STAS domain-containing protein, from Novimethylophilus, the target: MALIEQQGQRLVIRGAMTVETVGTLLNESLPLLAADVEIDLGEVDDVDSSAISLMFEWLRLAQDRKVAVTYANLPSTMISLAKLYEVLEIIPQRAGAAH
Starting binder, a 64-residue minibinder: MSEEQKRRIKLAKKYLDAIEEDRKAAEKNGELAEEYYFAIGILLWIMKYILKFTEEEIEEAKKL
The structures, and every effect on binding described here, were computed by a structure prediction model from its own view of the interface; nothing was measured.

The first mutant carried three swaps in the starting binder: Y15W and Y36V, and A39Q. Computed binding went down sharply, and the starting design stayed the best design so far. In it, Y15 on helix 1 packed against target Y85 and its side chain hydrogen-bonded to the backbone there. On helix 2, Y36 lay against target V19, and the backbone of A39 hydrogen-bonded to target S53. The model could not place the mutant reliably, so the damage cannot be assigned to any one swap.

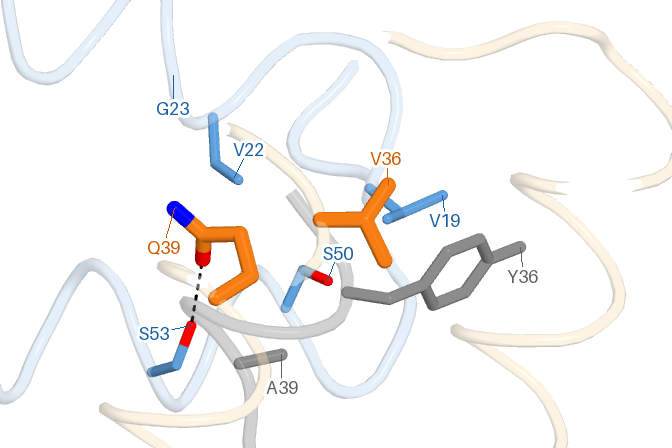
A39Q and Y36V in close-up, with the old side chains gray, the new ones orange, and target residues including V19, V22 and S53 blue. Dashes in these pictures mark polar contacts in a single prediction; the text counts only contacts that most of the models share.

The next mutant combined Y15K, I42Q and I46F. Its computed binding also fell by a large margin, and the swaps were dropped. Y15 was again the tyrosine bound to target Y85, while I42 and I46, both on helix 2, rested on target S53 and E57 and on target F56, respectively. Lysine and glutamine probably suited these contact sites less well because they put charge or polarity where the binder had packed. With no dependable pose, that remains an inference about the set.

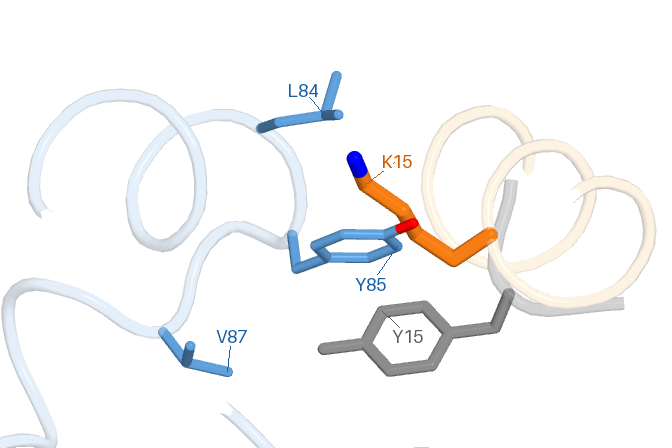
Y15K, laid onto the earlier design's pose, near target L84, Y85 and V87.

Y15L, Y36F and I46L were made together next. Computed binding went down by a wide margin, leaving the starting design in place. Both aromatic swaps removed a hydroxyl: leucine and phenylalanine cannot make a tyrosine's side-chain hydrogen bond, which may have mattered most at position 15, where such a bond reached the backbone of target Y85. I46L kept a greasy side chain of the same size beside target F56. The predicted pose was too uncertain to separate the three effects.

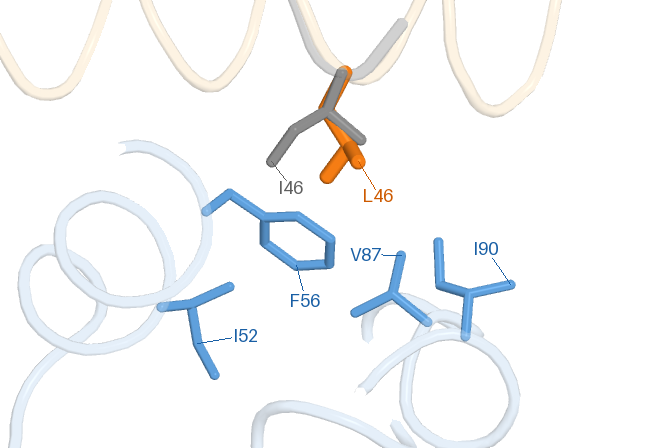
I46L in close-up, with target I52, F56, V87 and I90.

Another mutant joined Y15H to E35K and A39E. Down went computed binding, again steeply, and none of the swaps was kept. Besides the contacts of Y15 with target Y85, the starting design had E35 against target V19 and the backbone of A39 bonded to target S53. Replacing small A39 with a larger, charged glutamate may have been hard to accommodate, but all three changes arrived together and the model offered no trustworthy placement.

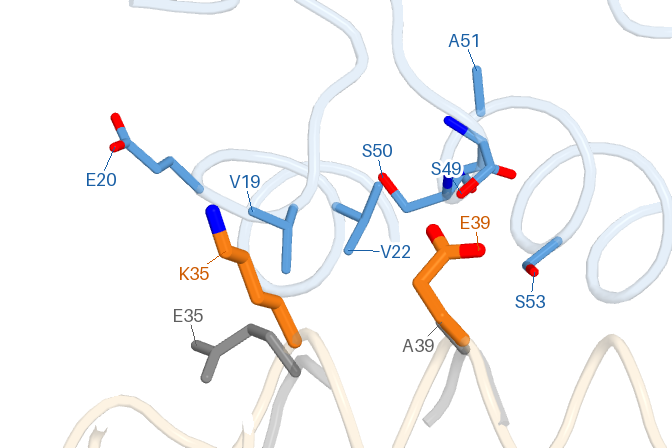
A39E and E35K, laid onto the earlier design's pose, near target V19, E20, V22 and S53.

With L11Y, L32M and A39G, computed binding dropped heavily, and the best design so far was unchanged. L11, on helix 1, had packed on target Y85 and E86; L32, in the loop between the helices, had touched target E20. Glycine at 39 still has a backbone able to hydrogen-bond, but it tends to loosen a helix, a possible contributor here. No reliable pose emerged to show which swap did the harm.

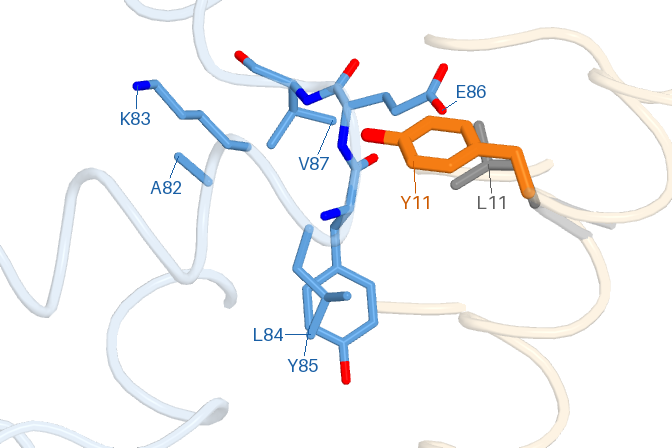
L11Y, laid onto the earlier design's pose, near target L84, Y85, E86 and V87.

L43R was tested alone. Its computed binding went down sharply, so leucine stayed. On helix 2, L43 only grazed target S53 in the starting design, which makes the size of the loss surprising from contacts alone. Arginine is longer and positively charged, and it was probably difficult to fit at this close boundary. The model did not settle on a convincing position for it.

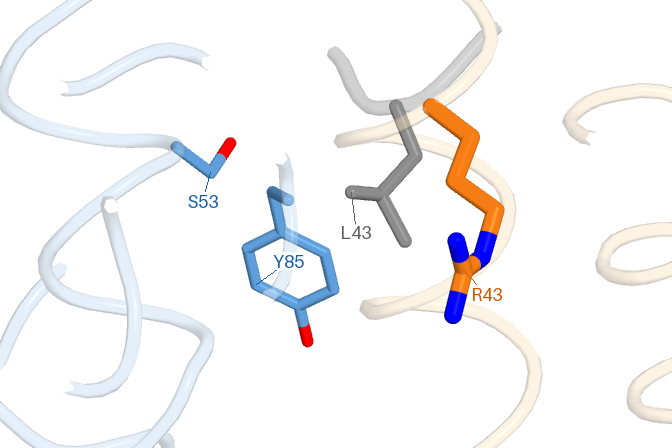
L43R in close-up, with target S53 and Y85.

The single swap R7M came next, and computed binding again fell far. The starting design therefore kept R7, a helix 1 residue whose positive charge formed a salt bridge with the negative charge of target E86. Methionine is uncharged and cannot replace that attraction, the likeliest reason for the drop, although the mutant's pose was not dependable.

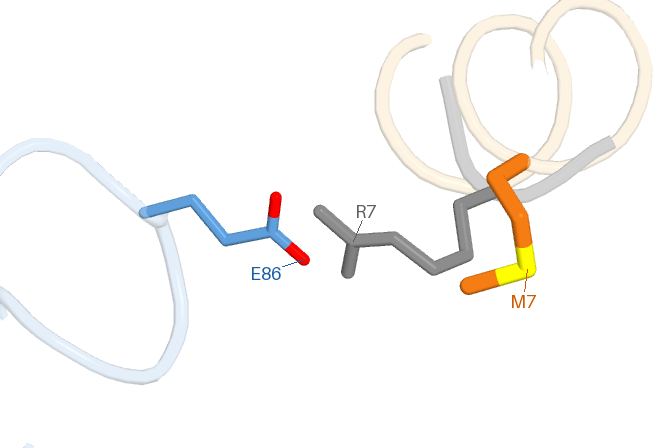
R7M in close-up, with target E86.

K14L, F38I and I42A were introduced as a set. Computed binding went up by a large margin, and all three were carried forward. On helix 1, K14 had packed on target L84; L14 reached both L84 and Y85. On helix 2, I38 touched fewer target residues than F38 had, keeping L26 and E57, while A42 still met S53 and E57. Y36 gained a side-chain hydrogen bond to the backbone of target V19. The smaller side chains may have let helix 2 sit better, but the individual contributions are unknown. The gain came even though A39's backbone bond to S53 was lost.

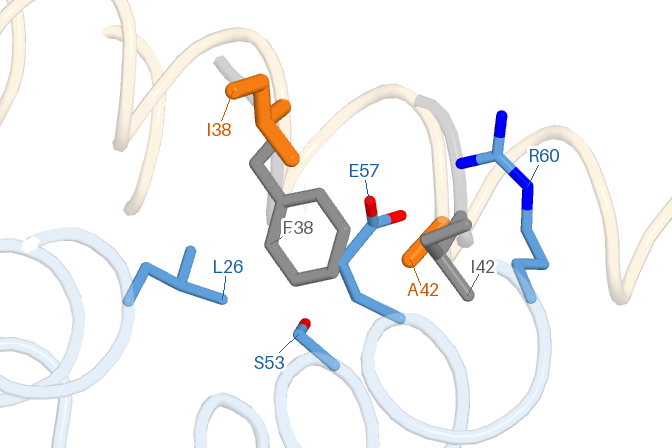
F38I and I42A, with the old binder laid onto the new pose, near target L26, S53, E57 and R60.

On this improved background, I46L was made by itself. Computed binding went up clearly, and L46 was kept. I46 had packed on target F56; L46 covered F56 and also reached V87. The different branching of leucine probably suited this greasy patch. Elsewhere, binder D22 gained a hydrogen bond to target S53. The same swap had appeared earlier in a losing set, a reminder that a group's failure does not condemn each member.

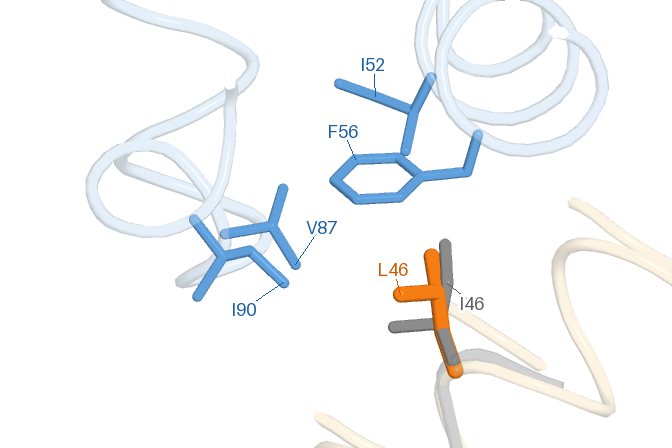
I46L in close-up, with target I52, F56, V87 and I90.

The following mutant contained Y15A, D22T and A39H. Computed binding went down severely, and the swaps were discarded. Before them, Y15 held target Y85 through packing and a hydrogen bond, D22 on helix 1 hydrogen-bonded to target S50 and S53, and A39 sat at the edge of V22, L26 and S53. Alanine at 15 removes both the ring and its hydroxyl, a plausible source of loss. Its share cannot be separated from the others', and the pose was unreliable.

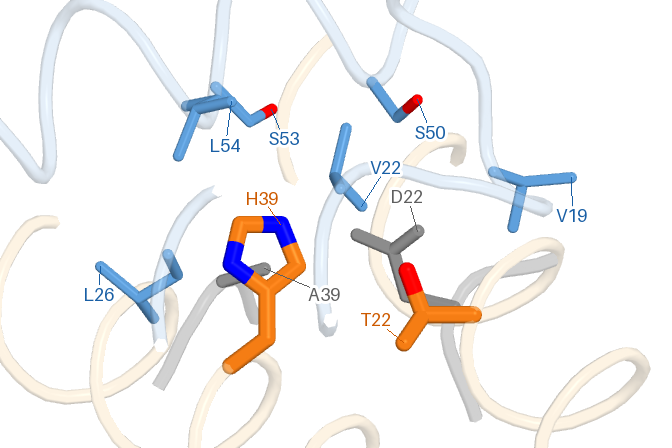
A39H and D22T in close-up, with target V19, V22, L26, S50 and S53.

Y15W was then tried alone. Computed binding fell steeply, so Y15 remained. This time the model gave a usable pose: W15 packed on target I52, Y85 and V87, but the tyrosine's hydrogen bond to the backbone of Y85 was gone. Around it, L46 lost V87, I50 lost I90 and A42 lost S53, while L32, I38 and L51 picked up other contacts. Tryptophan's greater bulk may have disturbed its neighbors, costing more than its broader packing returned.

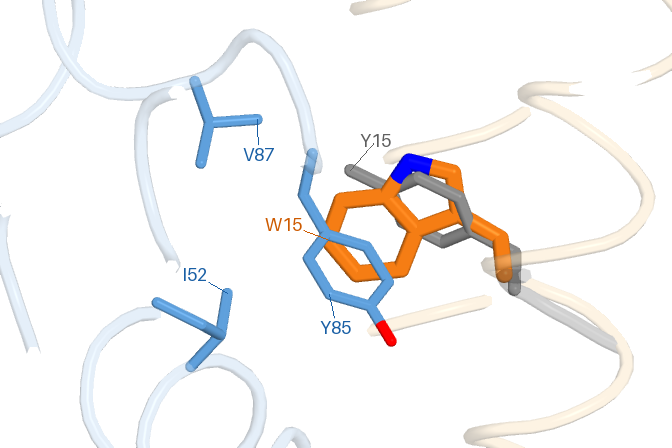
Y15W in close-up, with target I52, Y85 and V87.

E35T gave a plain decrease in computed binding, smaller than the sharp falls above, and was not adopted. E35 had lain across target G23, L26 and N27. T35, being shorter, kept only G23, and that lost reach is the probable cause. D22's hydrogen bond to target S53 and Y36's contact with G23 also disappeared.

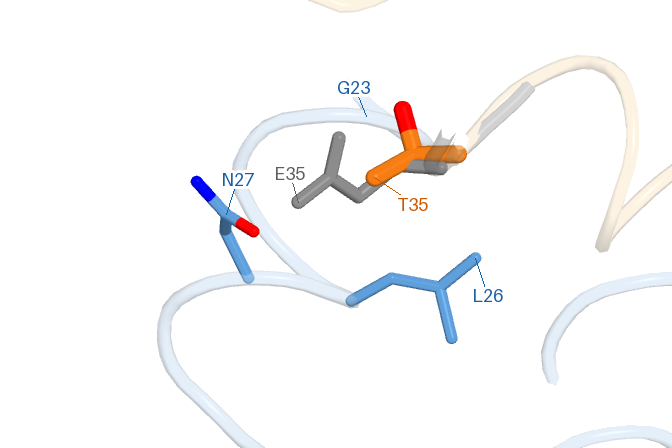
E35T in close-up, with target G23, L26 and N27.

L14I, A39Q and L43A were combined next. Computed binding went down by a large margin, and the best design so far stood. I14 kept target Y85 but lost L84. Q39 gained packing on S50 and a side-chain hydrogen bond to its backbone, whereas A43 no longer held steady contact with the target, as L43 had with S53. The binder shifted, and D22 lost its hydrogen bonds to S50 and S53. The new glutamine bond evidently did not make up for the rest; perhaps the larger side chain helped push the binder out of place.

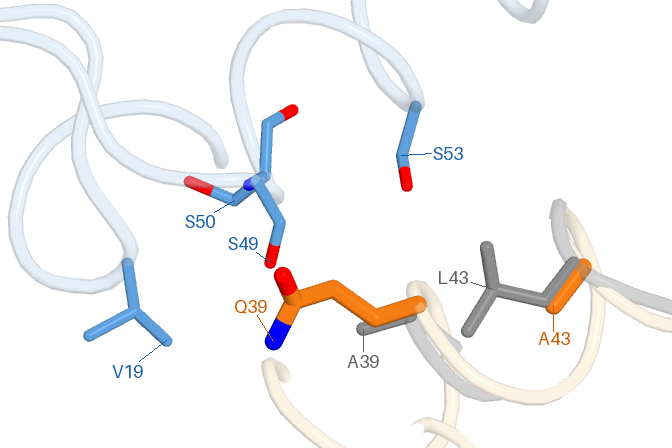
A39Q and L43A, with the old binder laid onto the new pose, near target V19, S49, S50 and S53.

A single swap, L46E, sent computed binding down sharply, and leucine was retained. L46 had packed on target F56 and V87, both greasy residues. Glutamate brings a negative charge to that patch, where it probably cannot replace the leucine's packing. The mutant had no dependable pose.

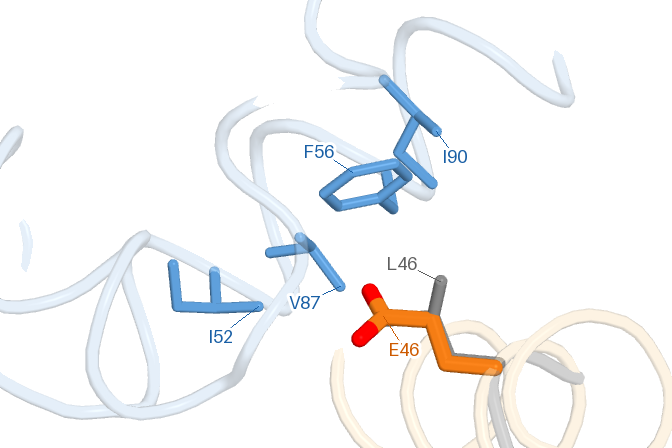
L46E, laid onto the earlier design's pose, near target I52, F56, V87 and I90.

For A25T, computed binding likewise went down a long way, and the swap was rejected. A25, on helix 1, had just brushed target V19; T25 packed on it more fully. The only listed loss was D22's hydrogen bond to target S53. These contacts do not explain so large a fall, though the added bulk and polarity of threonine may have been unwelcome.

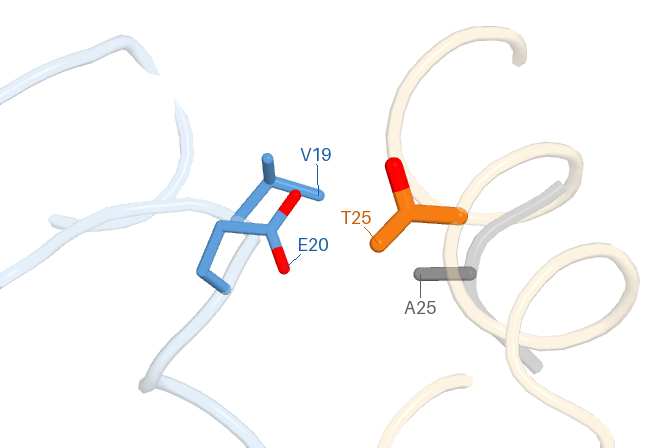
A25T in close-up, with target V19 and E20.

R7M was tested again, now on the improved design. Computed binding dropped sharply once more, and R7 stayed. The arginine still formed its salt bridge with target E86, and methionine still had no charge with which to replace it. Although the pose was again uncertain, the same result on two backgrounds strengthens the inference that the charge matters.

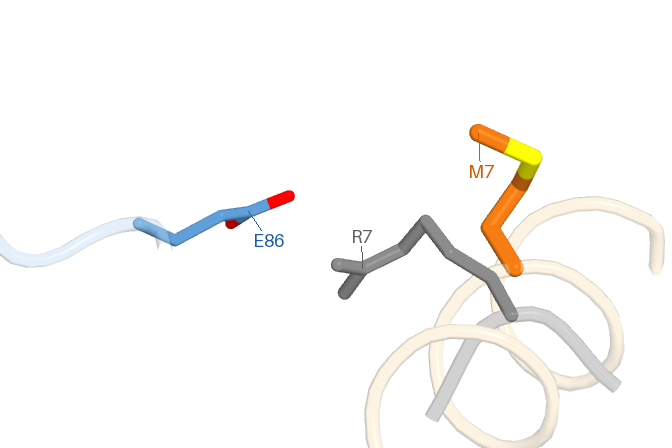
R7M in close-up, with target E86.

D22L raised computed binding clearly and was carried forward. D22 had hydrogen-bonded to target S50 and S53; L22 made only light contact with these serines and with V19 and V22. A39 regained its backbone hydrogen bond to S53, while G41's backbone bond to target R60 and W45's packing on R60 were lost. Leucine's greasy character may suit the nearby valines, but the contacts explain the gain only in part.

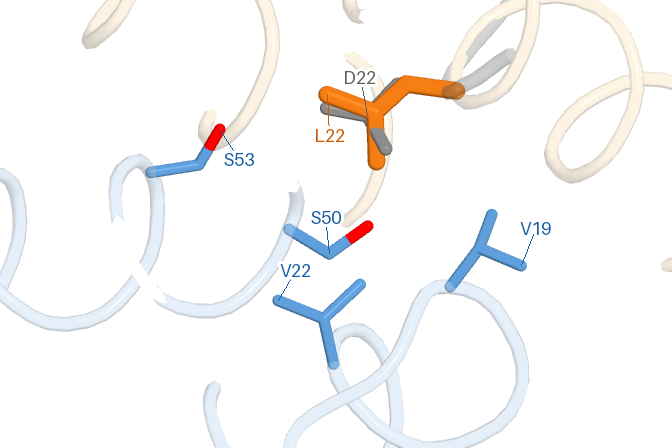
D22L in close-up, with target V19, V22, S50 and S53.

R7H, L11H and Y15M were made together. Computed binding went down greatly, and none was kept. H7 hydrogen-bonded to target E86 in place of the arginine's salt bridge. H11 retained contact with Y85 and E86 and added a side-chain hydrogen bond to the backbone of Y85. M15 still packed on Y85, but it lacks the tyrosine's hydroxyl, and the bond made by Y15 was lost. That loss may have contributed, though the three effects cannot be separated.

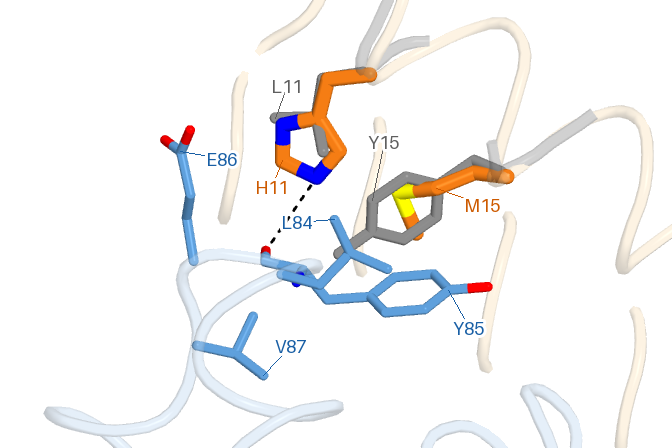
L11H and Y15M in close-up, with target L84, Y85, E86 and V87.

The best design overall was therefore the D22L mutant, which also carried K14L, F38I, I42A and I46L. Its computed binding was far above that of the starting binder, with a confidently predicted interface.
Best design: MSEEQKRRIKLAKLYLDAIEELRKAAEKNGELAEEYYIAIGALLWLMKYILKFTEEEIEEAKKL

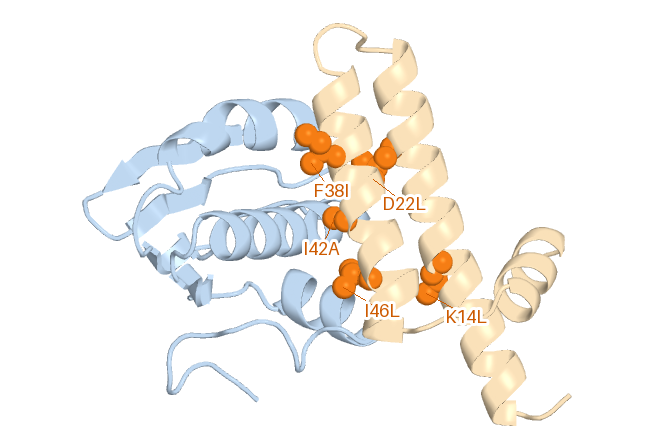
The whole final complex, with the target pale blue, the binder pale orange, and the side chains that differ from the start shown as orange spheres.

For this target, the predictions favor a helix 1 that grips the Y85 and E86 region. Position 7 wants a positive charge facing E86: R7M failed alone twice. Position 15 wants tyrosine, able both to pack on Y85 and to hydrogen-bond to its backbone; tryptophan failed alone, and every other replacement failed in company. Leucine at 11 and 14 fits the same region, though evidence there comes only from combined swaps.

On helix 2, position 46 wants a greasy side chain against F56 and V87, with leucine favored over isoleucine and glutamate strongly disfavored. Position 35 favors glutamate, long enough to span G23, L26 and N27, over threonine. Position 43 favors leucine over arginine. Smaller residues at 38 and 42 came with a large gain, but only alongside K14L. Every replacement of A39 sat in a losing set, so keeping it small is prudent rather than proven. Where helix 1 nears V19 and the serines S50 and S53, leucine was favored over aspartate at 22, while alanine was favored over threonine at 25. Above all, the predictions advise against putting charge into the greasy patch or trading established contacts for new ones that shift the binder.